Nanobody changes against a bacterial coiled coil domain-containing protein

The target is a coiled coil domain-containing protein from Bacteria, and the sequence used may be one domain of it: MNDKELYRQKKQSQLDDIEARIEKLKEEALQSTANTKSKLYEQIETAQLTLKEAKAKLESFEKANKDEIESHKKDIDETFMAINSRLAMS
The starting binder is a nanobody (VHH), numbered sequentially along the chain as shown: QVQLQESGGGLVQPGGSLTLSCAASGYTFSDLVVGWFRQAPGKENEGVAAISGSGGVTTYADSVKGRFTISRDNAKDTVYLRMNSLKPEDTAIYYCASYDEEDDRNFRFNYWGQGTQVTVSS

Structure prediction before any mutation:
Amino acid sequence: MNDKELYRQKKQSQLDDIEARIEKLKEEALQSTANTKSKLYEQIETAQLTLKEAKAKLESFEKANKDEIESHKKDIDETFMAINSRLAMS
Amino acid sequence: QVQLQESGGGLVQPGGSLTLSCAASGYTFSDLVVGWFRQAPGKENEGVAAISGSGGVTTYADSVKGRFTISRDNAKDTVYLRMNSLKPEDTAIYYCASYDEEDDRNFRFNYWGQGTQVTVSS
């Protein structure tokens, strides 16, 4: 398996985890008071928009030629790091 | 097992500068994505900045772009957050946190420091 495919599989795993985290937030929102529910839905909406962007970037990466791979990786890494930081609930 | 230690917090006037440090041990530091988070009184934690293991990728919250700079020195196992043009709303406990970017089963920020207080007050 080449480096491009290994990177793609790693990012797909990360997308799956992000989706699971968003589903957990939706469950928490259903169990929450009105104020907390509103804040959770806002966080969920933002995460879903960024996730849609991340998916689109990963699709473009699959079609990238050799000269474009590193530029795509940097952009994708940045997007995933941003989502991950937004969803961190210490 | 990663251990993270923040330092550099303190009291500063609006418009001032501080640099926070996050020293890491107990892991291969260049494998860690490190992020800075903050929690202001009565508010939820928010991500402030993050940096990849190589240092080649950085992200910032919109509220700090242009004012804060994250960097790392892998020879010293340390990540820095240089904070310029500080505002009262930057007052918070700042935490560094990390995850192993090579762990494809779980890339959530699993390792957290104890925090350092930053107070911006006139």
Structures and outcomes alike are computed, so every effect on binding reported here rests on a modelled estimate of the interface and not on a laboratory measurement.

The S52F + D104T + R108D mutant's affinity probably sinks far below that of the starting nanobody, which is the first working design and stays so. S52, in CDR2, only grazes the target's M81, and D104, in CDR3, only grazes its S13. R108, also in CDR3, does more: it forms a salt bridge with target D17 and packs on target R21, although those two arginines also bring like charges close together. The model finds no trustworthy placement for the mutant, so its new contacts can't be read. One likely factor is that R108D swaps a positive charge for a negative one beside D17, but three changes arrive together and none can be blamed alone.

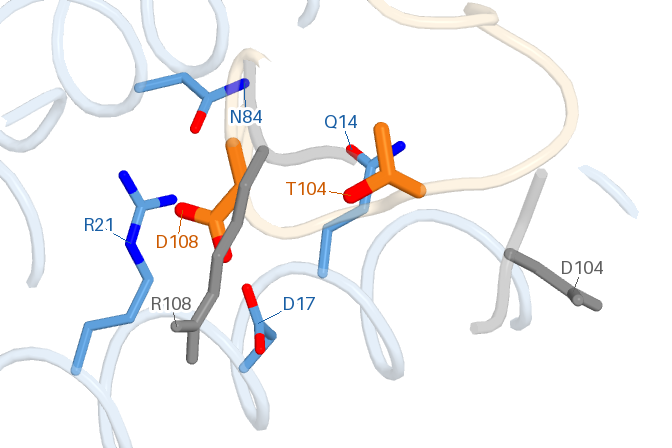
Close-up of R108D and D104T laid onto the earlier design's pose, with old side chains gray, new ones orange and target residues Q14, D17, R21 and N84 blue. Only one of the repeated predictions is pictured each time, with dashes for its possible hydrogen bonds; the discussion ignores those that don't recur across predictions.

Mutant S54G on the binder: predicted affinity is matched to the working design's, and the change is not carried forward. S54 sits in CDR2 and has no steady contact with the target, and glycine in its place has none either. The one recorded loss is nearby, where the binder's V57 no longer packs on target K74. Removing a small side chain that wasn't touching the target probably costs little.

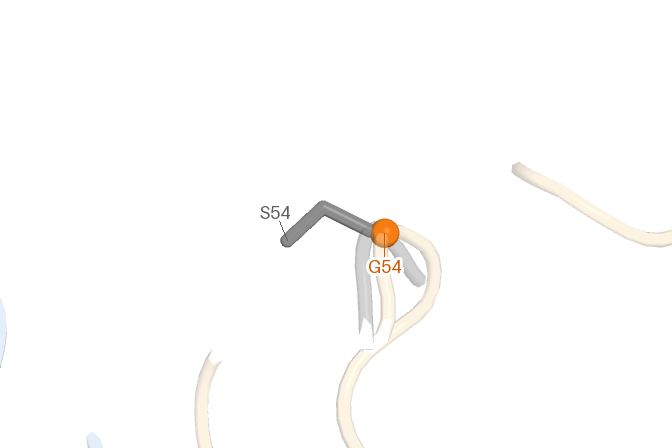
Close-up of S54G, with no target residue close enough to be drawn.

It is the F107L + R108Y + F109H mutant whose binding to the target is assessed here, and that binding is predicted to be far weaker than the working design's. All three positions are in CDR3. F107 packs on target Q14, D17, I18 and N84, and its backbone hydrogen-bonds to N84. R108 holds its salt bridge with D17, and F109 packs on N84. With the changes in place the model can't position the binder reliably, so the replacement contacts are unknown. The trio removes two aromatic phenylalanines and the arginine's charge, which plausibly hurts, but the shares can't be separated. The working design is kept.

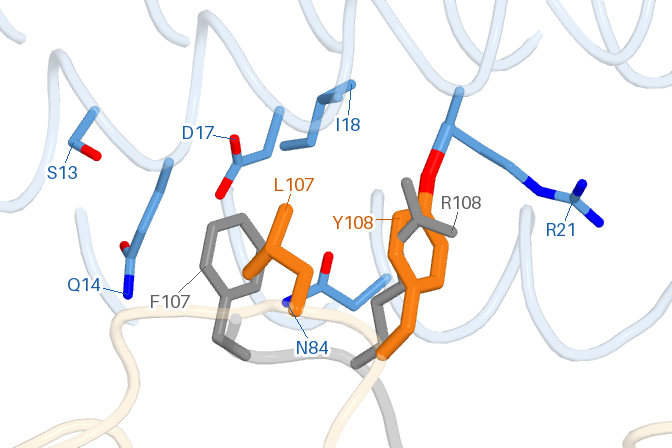
Close-up of F107L and R108Y, with target residues S13, Q14, D17, I18, R21 and N84.

The Y99W + E101D + R108W mutant's affinity probably drops below the working design's, which remains in place. Yet the changed CDR3 positions gain contacts. Y99 only brushes target M81 and N84, while W99 packs on both. E101 offers a backbone hydrogen bond to target K10, and D101 keeps it and adds a salt bridge to the same lysine. W108 gives up R108's salt bridge with D17 but packs on D17, I18, R21, N84 and L87. Elsewhere, the binder's T59 stops packing on target E78 and A82. These contacts don't explain the drop, and the result can't be pinned on any one change.

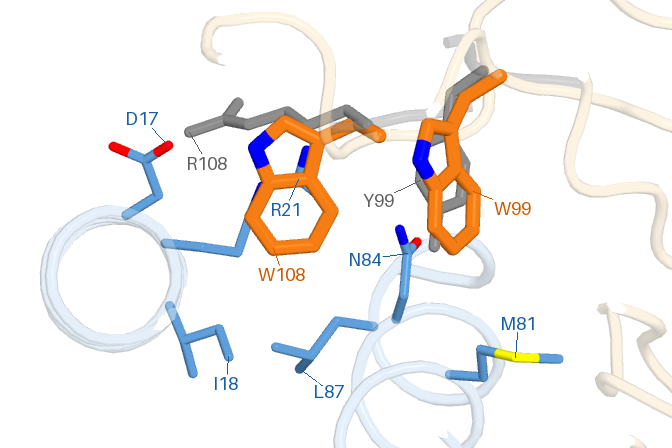
Close-up of R108W and Y99W, with target residues D17, I18, R21, M81, N84 and L87.

Mutant F107Y on the binder: affinity is predicted to decrease relative to the working design, so F107 stays. This change is made alone, in the middle of CDR3's contact with the target. Y107 still packs on target Q14 and D17 and keeps the backbone hydrogen bond to N84, but the packing on I18 and N84 is gone. T59 also loses its packing on A82. A plausible reason is that tyrosine's hydroxyl makes the ring more polar, which suits the greasy I18 less well than plain phenylalanine does.

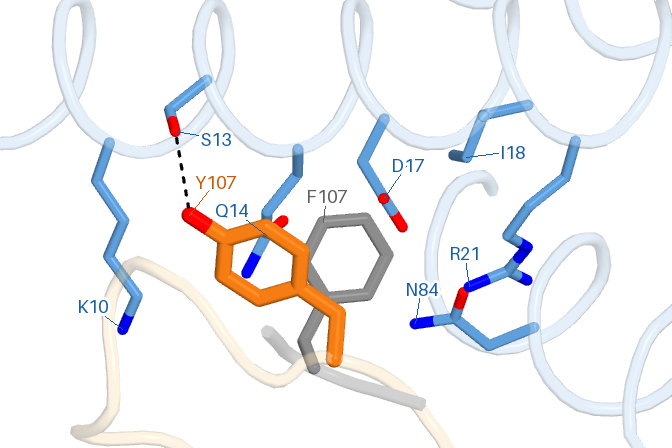
Close-up of F107Y, with target residues K10, S13, Q14, D17, I18, R21 and N84.

It is the I51L + G56K + F109W mutant that is modelled next, and its binding is predicted to be far weaker than the working design's, which is retained. In CDR2, I51 and L51 alike only graze target M81. G56 lightly touches target K74, and K56 places a second positive charge near that lysine, a likely source of repulsion. In CDR3, F109 packs on N84, whereas W109 packs on A88 instead. The losses spread further: T59 no longer packs on E78 or A82, and F107's backbone hydrogen bond to N84 disappears. With three changes at once, the damage can't be assigned to one of them.

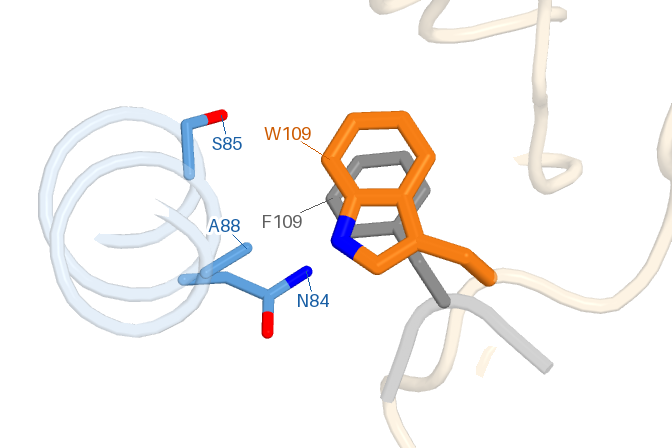
Close-up of F109W, with target residues N84, S85 and A88.

The S52R + V57T + T58F mutant's affinity probably falls far below that of the working design, which is unchanged. All three positions lie in CDR2. V57 is the busy one, packing on target K74, D77, E78 and M81, while S52 only skims M81 and T58 only skims E78. The mutant has no dependable modelled placement, so what the new side chains touch is unknown. Threonine is close to valine in size but more polar, which may weaken the packing on M81. The two larger side chains beside it could matter just as much.

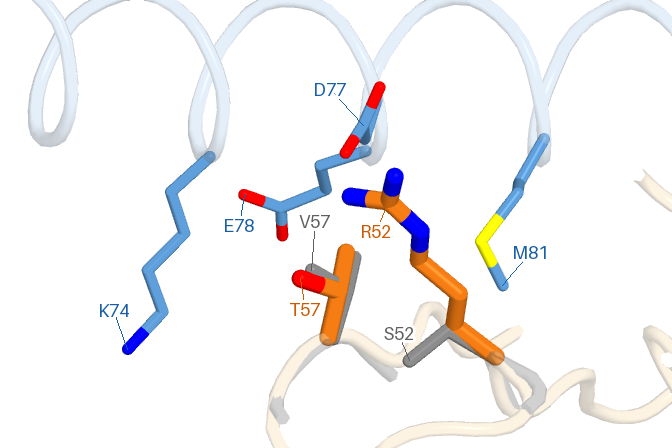
Close-up of V57T and S52R laid onto the earlier design's pose, with target residues K74, D77, E78 and M81.

Mutant Y99F + E102K + F109L on the binder: predicted affinity is greatly decreased relative to the working design, and none of the three is kept. In CDR3, Y99 lightly touches target M81 and N84, E102 lightly touches K10, and F109 packs on N84. The model gives no pose worth reading for the replacements. E102K turns an acid next to a target lysine into another lysine, so charge repulsion is a reasonable suspect. The loss of Y99's hydroxyl and F109's ring happens at the same time, though, and the three effects stay tangled.

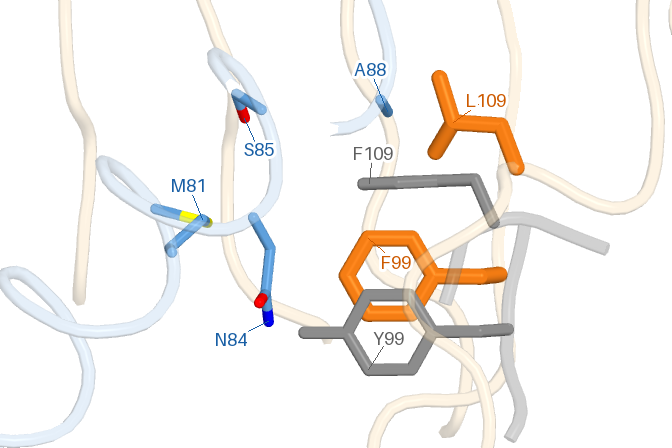
Close-up of F109L and Y99F, with target residues M81, N84, S85 and A88.

It is the T58R + E101D + R108P mutant whose binding is assessed now, and that binding is predicted to be stronger than the working design's. All three changes are carried forward. R58 touches target E78 as lightly as T58 did. D101 replaces E101's backbone hydrogen bond to K10 with salt bridges to K10 and K11 and hydrogen bonds to Q14, one of them from its backbone. P108 drops R108's salt bridge with D17, along with its closeness to R21, and packs on N84. There are costs too: T59 loses A82, and F107 loses its packing on Q14 and I18. The acid's new pairing with two lysines is a likely contributor, but this mutant doesn't isolate it.

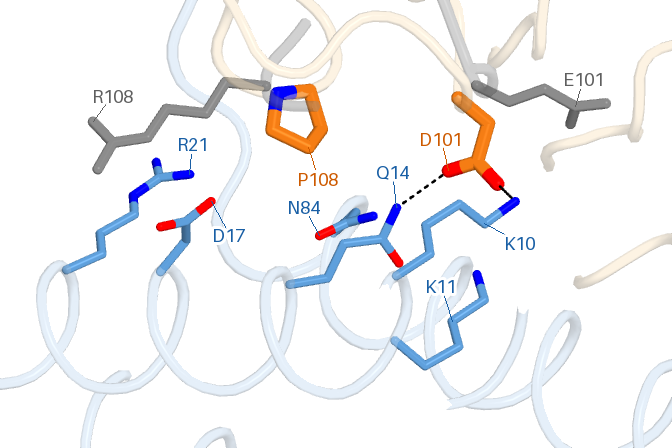
Close-up of E101D and R108P, with target residues K10, K11, Q14, D17, R21 and N84.

The Y99W mutant's affinity probably sinks far below that of the new working design, so Y99 stays. In this design Y99, in CDR3, makes a hydrogen bond to target N84. With W99 the model no longer settles on a reliable placement, and the fate of that bond can't be read. Tryptophan is bulkier than tyrosine and has no hydroxyl, and either difference could be the cause. Here the change stands alone, so the predicted loss belongs to it.

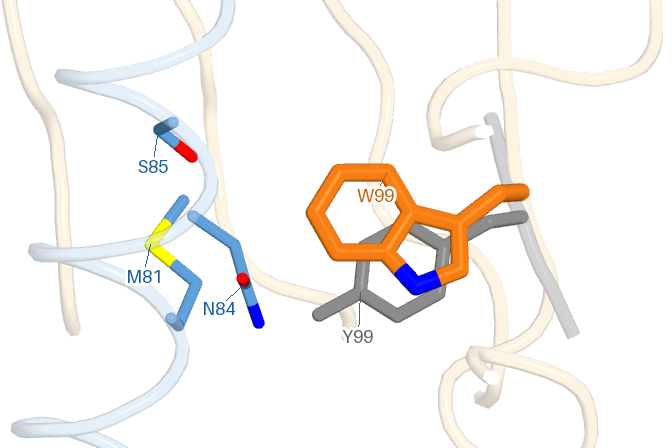
Close-up of Y99W, with target residues M81, N84 and S85.

Mutant S52G + D101Q + F107E on the binder: affinity is predicted to be much decreased relative to the working design, which is kept. S52 in CDR2 barely meets target M81. In CDR3, D101 holds salt bridges to K10 and K11 and hydrogen bonds to Q14, while F107 now has only a light touch on R21. No replacement contact can be trusted in the modelled result. Glutamine is neutral and can't form D101's salt bridges, which probably hurts, though the other two changes may add to the loss.

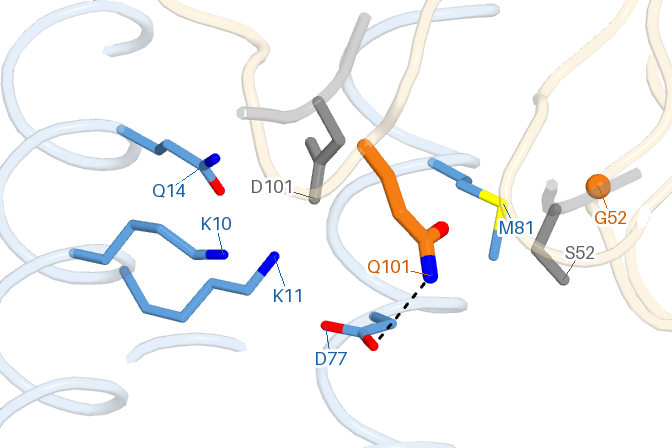
Close-up of D101Q and S52G, with target residues K10, K11, Q14, D77 and M81.

It is the Y99A mutant whose binding to the target is considered here, and that binding is predicted to be far weaker than the working design's. Y99 is again the only position changed, and it is not given up. Its hydrogen bond to target N84 needs a polar group that alanine's methyl side chain doesn't have, and the aromatic ring goes as well. The model offers no confident placement for the mutant, so the loss of that bond is an inference, not something seen in the structure.

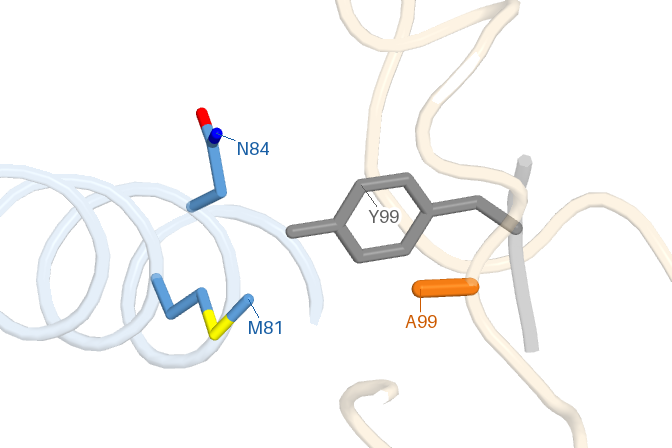
Close-up of Y99A, with target residues M81 and N84.

The I51V mutant's affinity probably stays level with the working design's, and the design goes on with I51. This CDR2 side chain only grazes target M81, and V51 does the same. Valine is just slightly smaller than isoleucine and equally greasy, with the same branching next to the backbone, so little change would be expected from it.

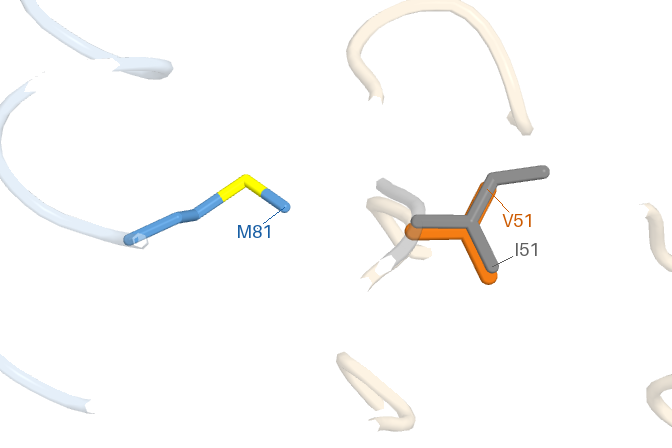
Close-up of I51V, with target residue M81.

Mutant T59N on the binder: affinity is predicted to decrease relative to the working design, and T59 is retained. T59, in CDR2, packs on target E78 and M81. N59 stays nearby but only lightly touches E78, M81 and A82. Asparagine lacks threonine's methyl group and is more polar, which probably makes it a poorer partner for M81. As a lone change, it shows that this position matters in the model.

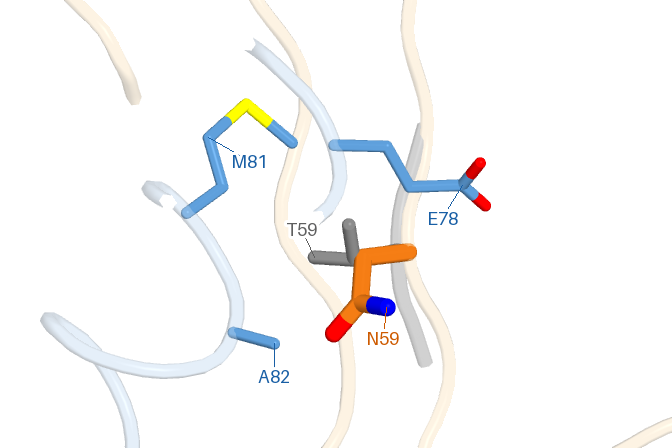
Close-up of T59N, with target residues E78, M81 and A82.

It is the V33W + G56W + R58N mutant that is tested against the target here, and its binding is predicted to be far weaker than the working design's, which stands. V33, in CDR1, packs on target M81. In CDR2, G56 lightly touches K74 and R58 lightly touches E78. The mutant's pose is too uncertain to show what replaces these contacts. Two tryptophans where a valine and a glycine sat add a lot of bulk, and crowding is a fair guess, but the three changes can't be told apart.

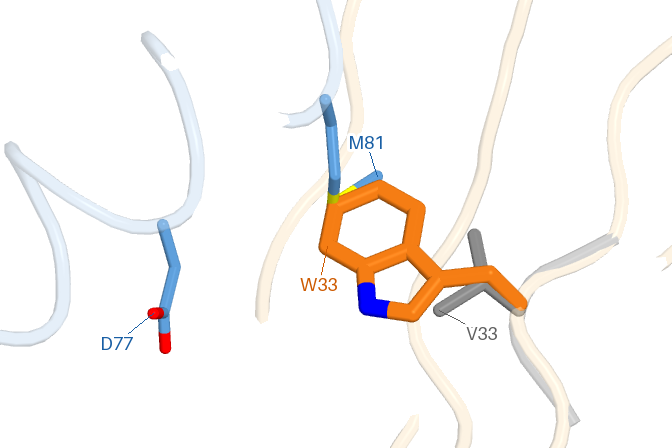
Close-up of V33W laid onto the earlier design's pose, with target residues D77 and M81.

The D101E mutant's affinity probably sinks below the working design's, so D101 is kept. The contacts change clearly. D101's salt bridges to target K10 and K11 and its hydrogen bonds to Q14 all vanish, and E101 instead lies near target D77, another negative charge. V33 also stops packing on M81. Both side chains are acids, so the likely difference is length: glutamate's longer chain seems to carry its charge away from the lysines. This mutant isolates the position and supports aspartate there in this design.

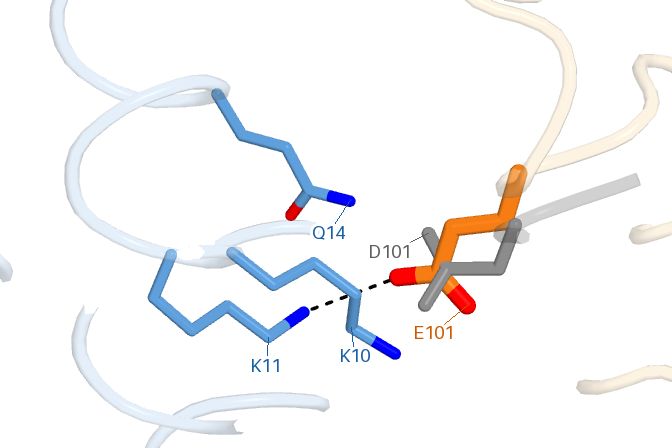
Close-up of D101E, with target residues K10, K11 and Q14.

Mutant I51L on the binder: predicted affinity is decreased relative to the working design, which keeps I51. L51 grazes target M81 just as I51 does, so the local contact gives no explanation. The recorded loss is at a distance, where the binder's framework residue W112 stops packing on target S90. Leucine matches isoleucine in size but branches differently, and this may disturb the neighboring residues of the binder.

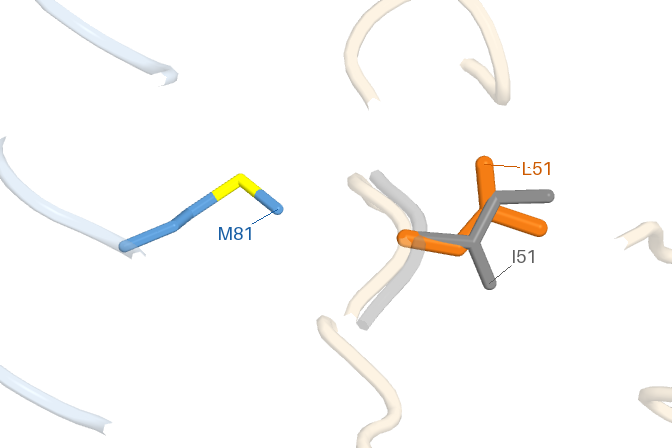
Close-up of I51L, with target residue M81.

It is the E102D mutant whose binding to the target is assessed here, and that binding is predicted to be stronger than the working design's. The change is carried forward. Position 102 is in CDR3, beside D101. E102 forms a salt bridge with target K10, and D102 forms the same one, so the contacts don't show where the gain comes from. One possibility is that aspartate's shorter, less flexible side chain is easier to hold in place for that pairing.

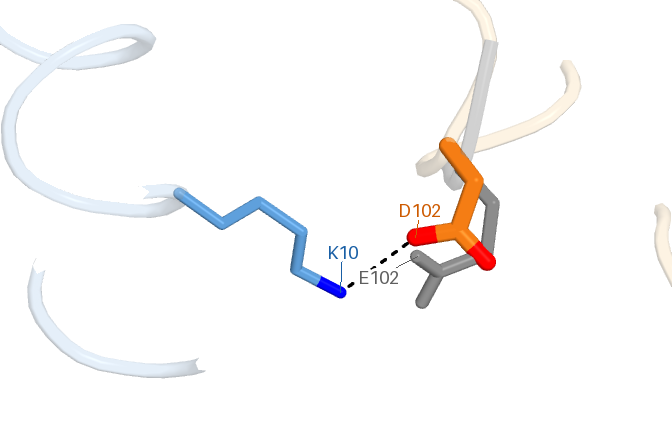
Close-up of E102D, with target residue K10.

The V57Y + D101E + D102E mutant's affinity probably falls far below the working design's, and none of its changes is adopted. V57 packs on target K74, D77, E78 and M81, D101 pairs with K10 and K11 and hydrogen-bonds to Q14, and D102 pairs with K10. The model can't place the mutant with confidence. D101E alone is already predicted to weaken binding, so it may well contribute, and tyrosine is much larger than the valine it replaces. How much each change costs remains open.

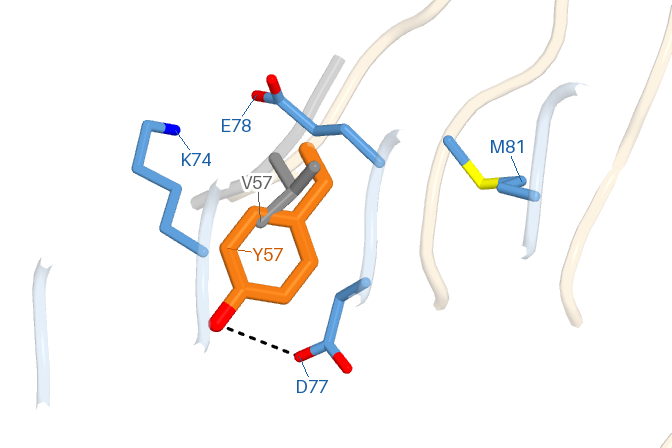
Close-up of V57Y, with target residues K74, D77, E78 and M81.

The best design overall is the one reached with E102D. It differs from the starting nanobody by T58R, E101D, E102D and R108P, and it is predicted to bind far more strongly: QVQLQESGGGLVQPGGSLTLSCAASGYTFSDLVVGWFRQAPGKENEGVAAISGSGGVRTYADSVKGRFTISRDNAKDTVYLRMNSLKPEDTAIYYCASYDDDDDRNFPFNYWGQGTQVTVSS

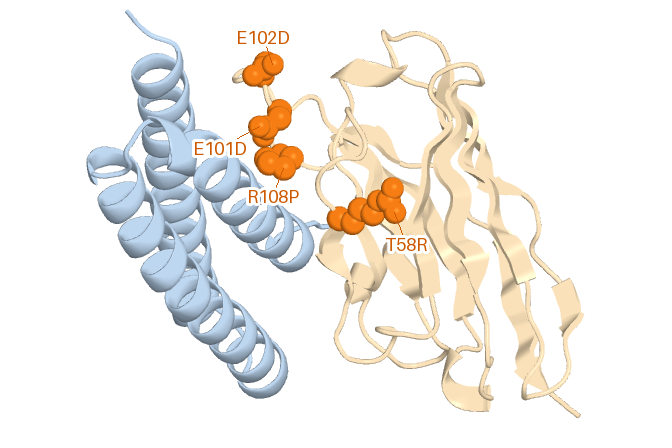
The whole final complex, with the target pale blue, the binder pale orange and the side chains that differ from the start shown as orange spheres.

What this target wants, as far as the predictions go, is a short acid at 101 and 102, facing the lysines K10 and K11. Aspartate is favored over glutamate at both positions, on the strength of single changes. Neutral or positive replacements were modelled only alongside other changes, so the case against them rests partly on charge.

Position 99 favors tyrosine, which hydrogen-bonds to N84. Tryptophan and alanine each do much worse alone, and phenylalanine appears only in a poor combination. Position 107 favors phenylalanine over tyrosine, as judged in the starting design. F109 packs on N84, S85 and A88 in the final model, and histidine, tryptophan and leucine there all belong to losing combinations. P108 comes with a gain, but its own share is unproven, as is that of R58, which hardly touches the target.

Around M81, the predictions favor compact side chains: V33, V57 and T59. Asparagine at 59 is unfavorable by itself, while the evidence against tryptophan at 33 and threonine or tyrosine at 57 comes from combinations. At 51, valine is tolerated and leucine is not. S54 tolerates glycine in the starting design.

The framework also contributes in the final model. F37 packs on S85 and A88, E44 pairs with K39, N45 hydrogen-bonds to S90, and W112 packs on M89 and S90. None of these four was varied, so keeping them is the cautious choice, not a tested one. The main things to avoid are added positive charge near K10 or K74, extra bulk around M81, and any change that pulls the acid at 101 away from its lysines.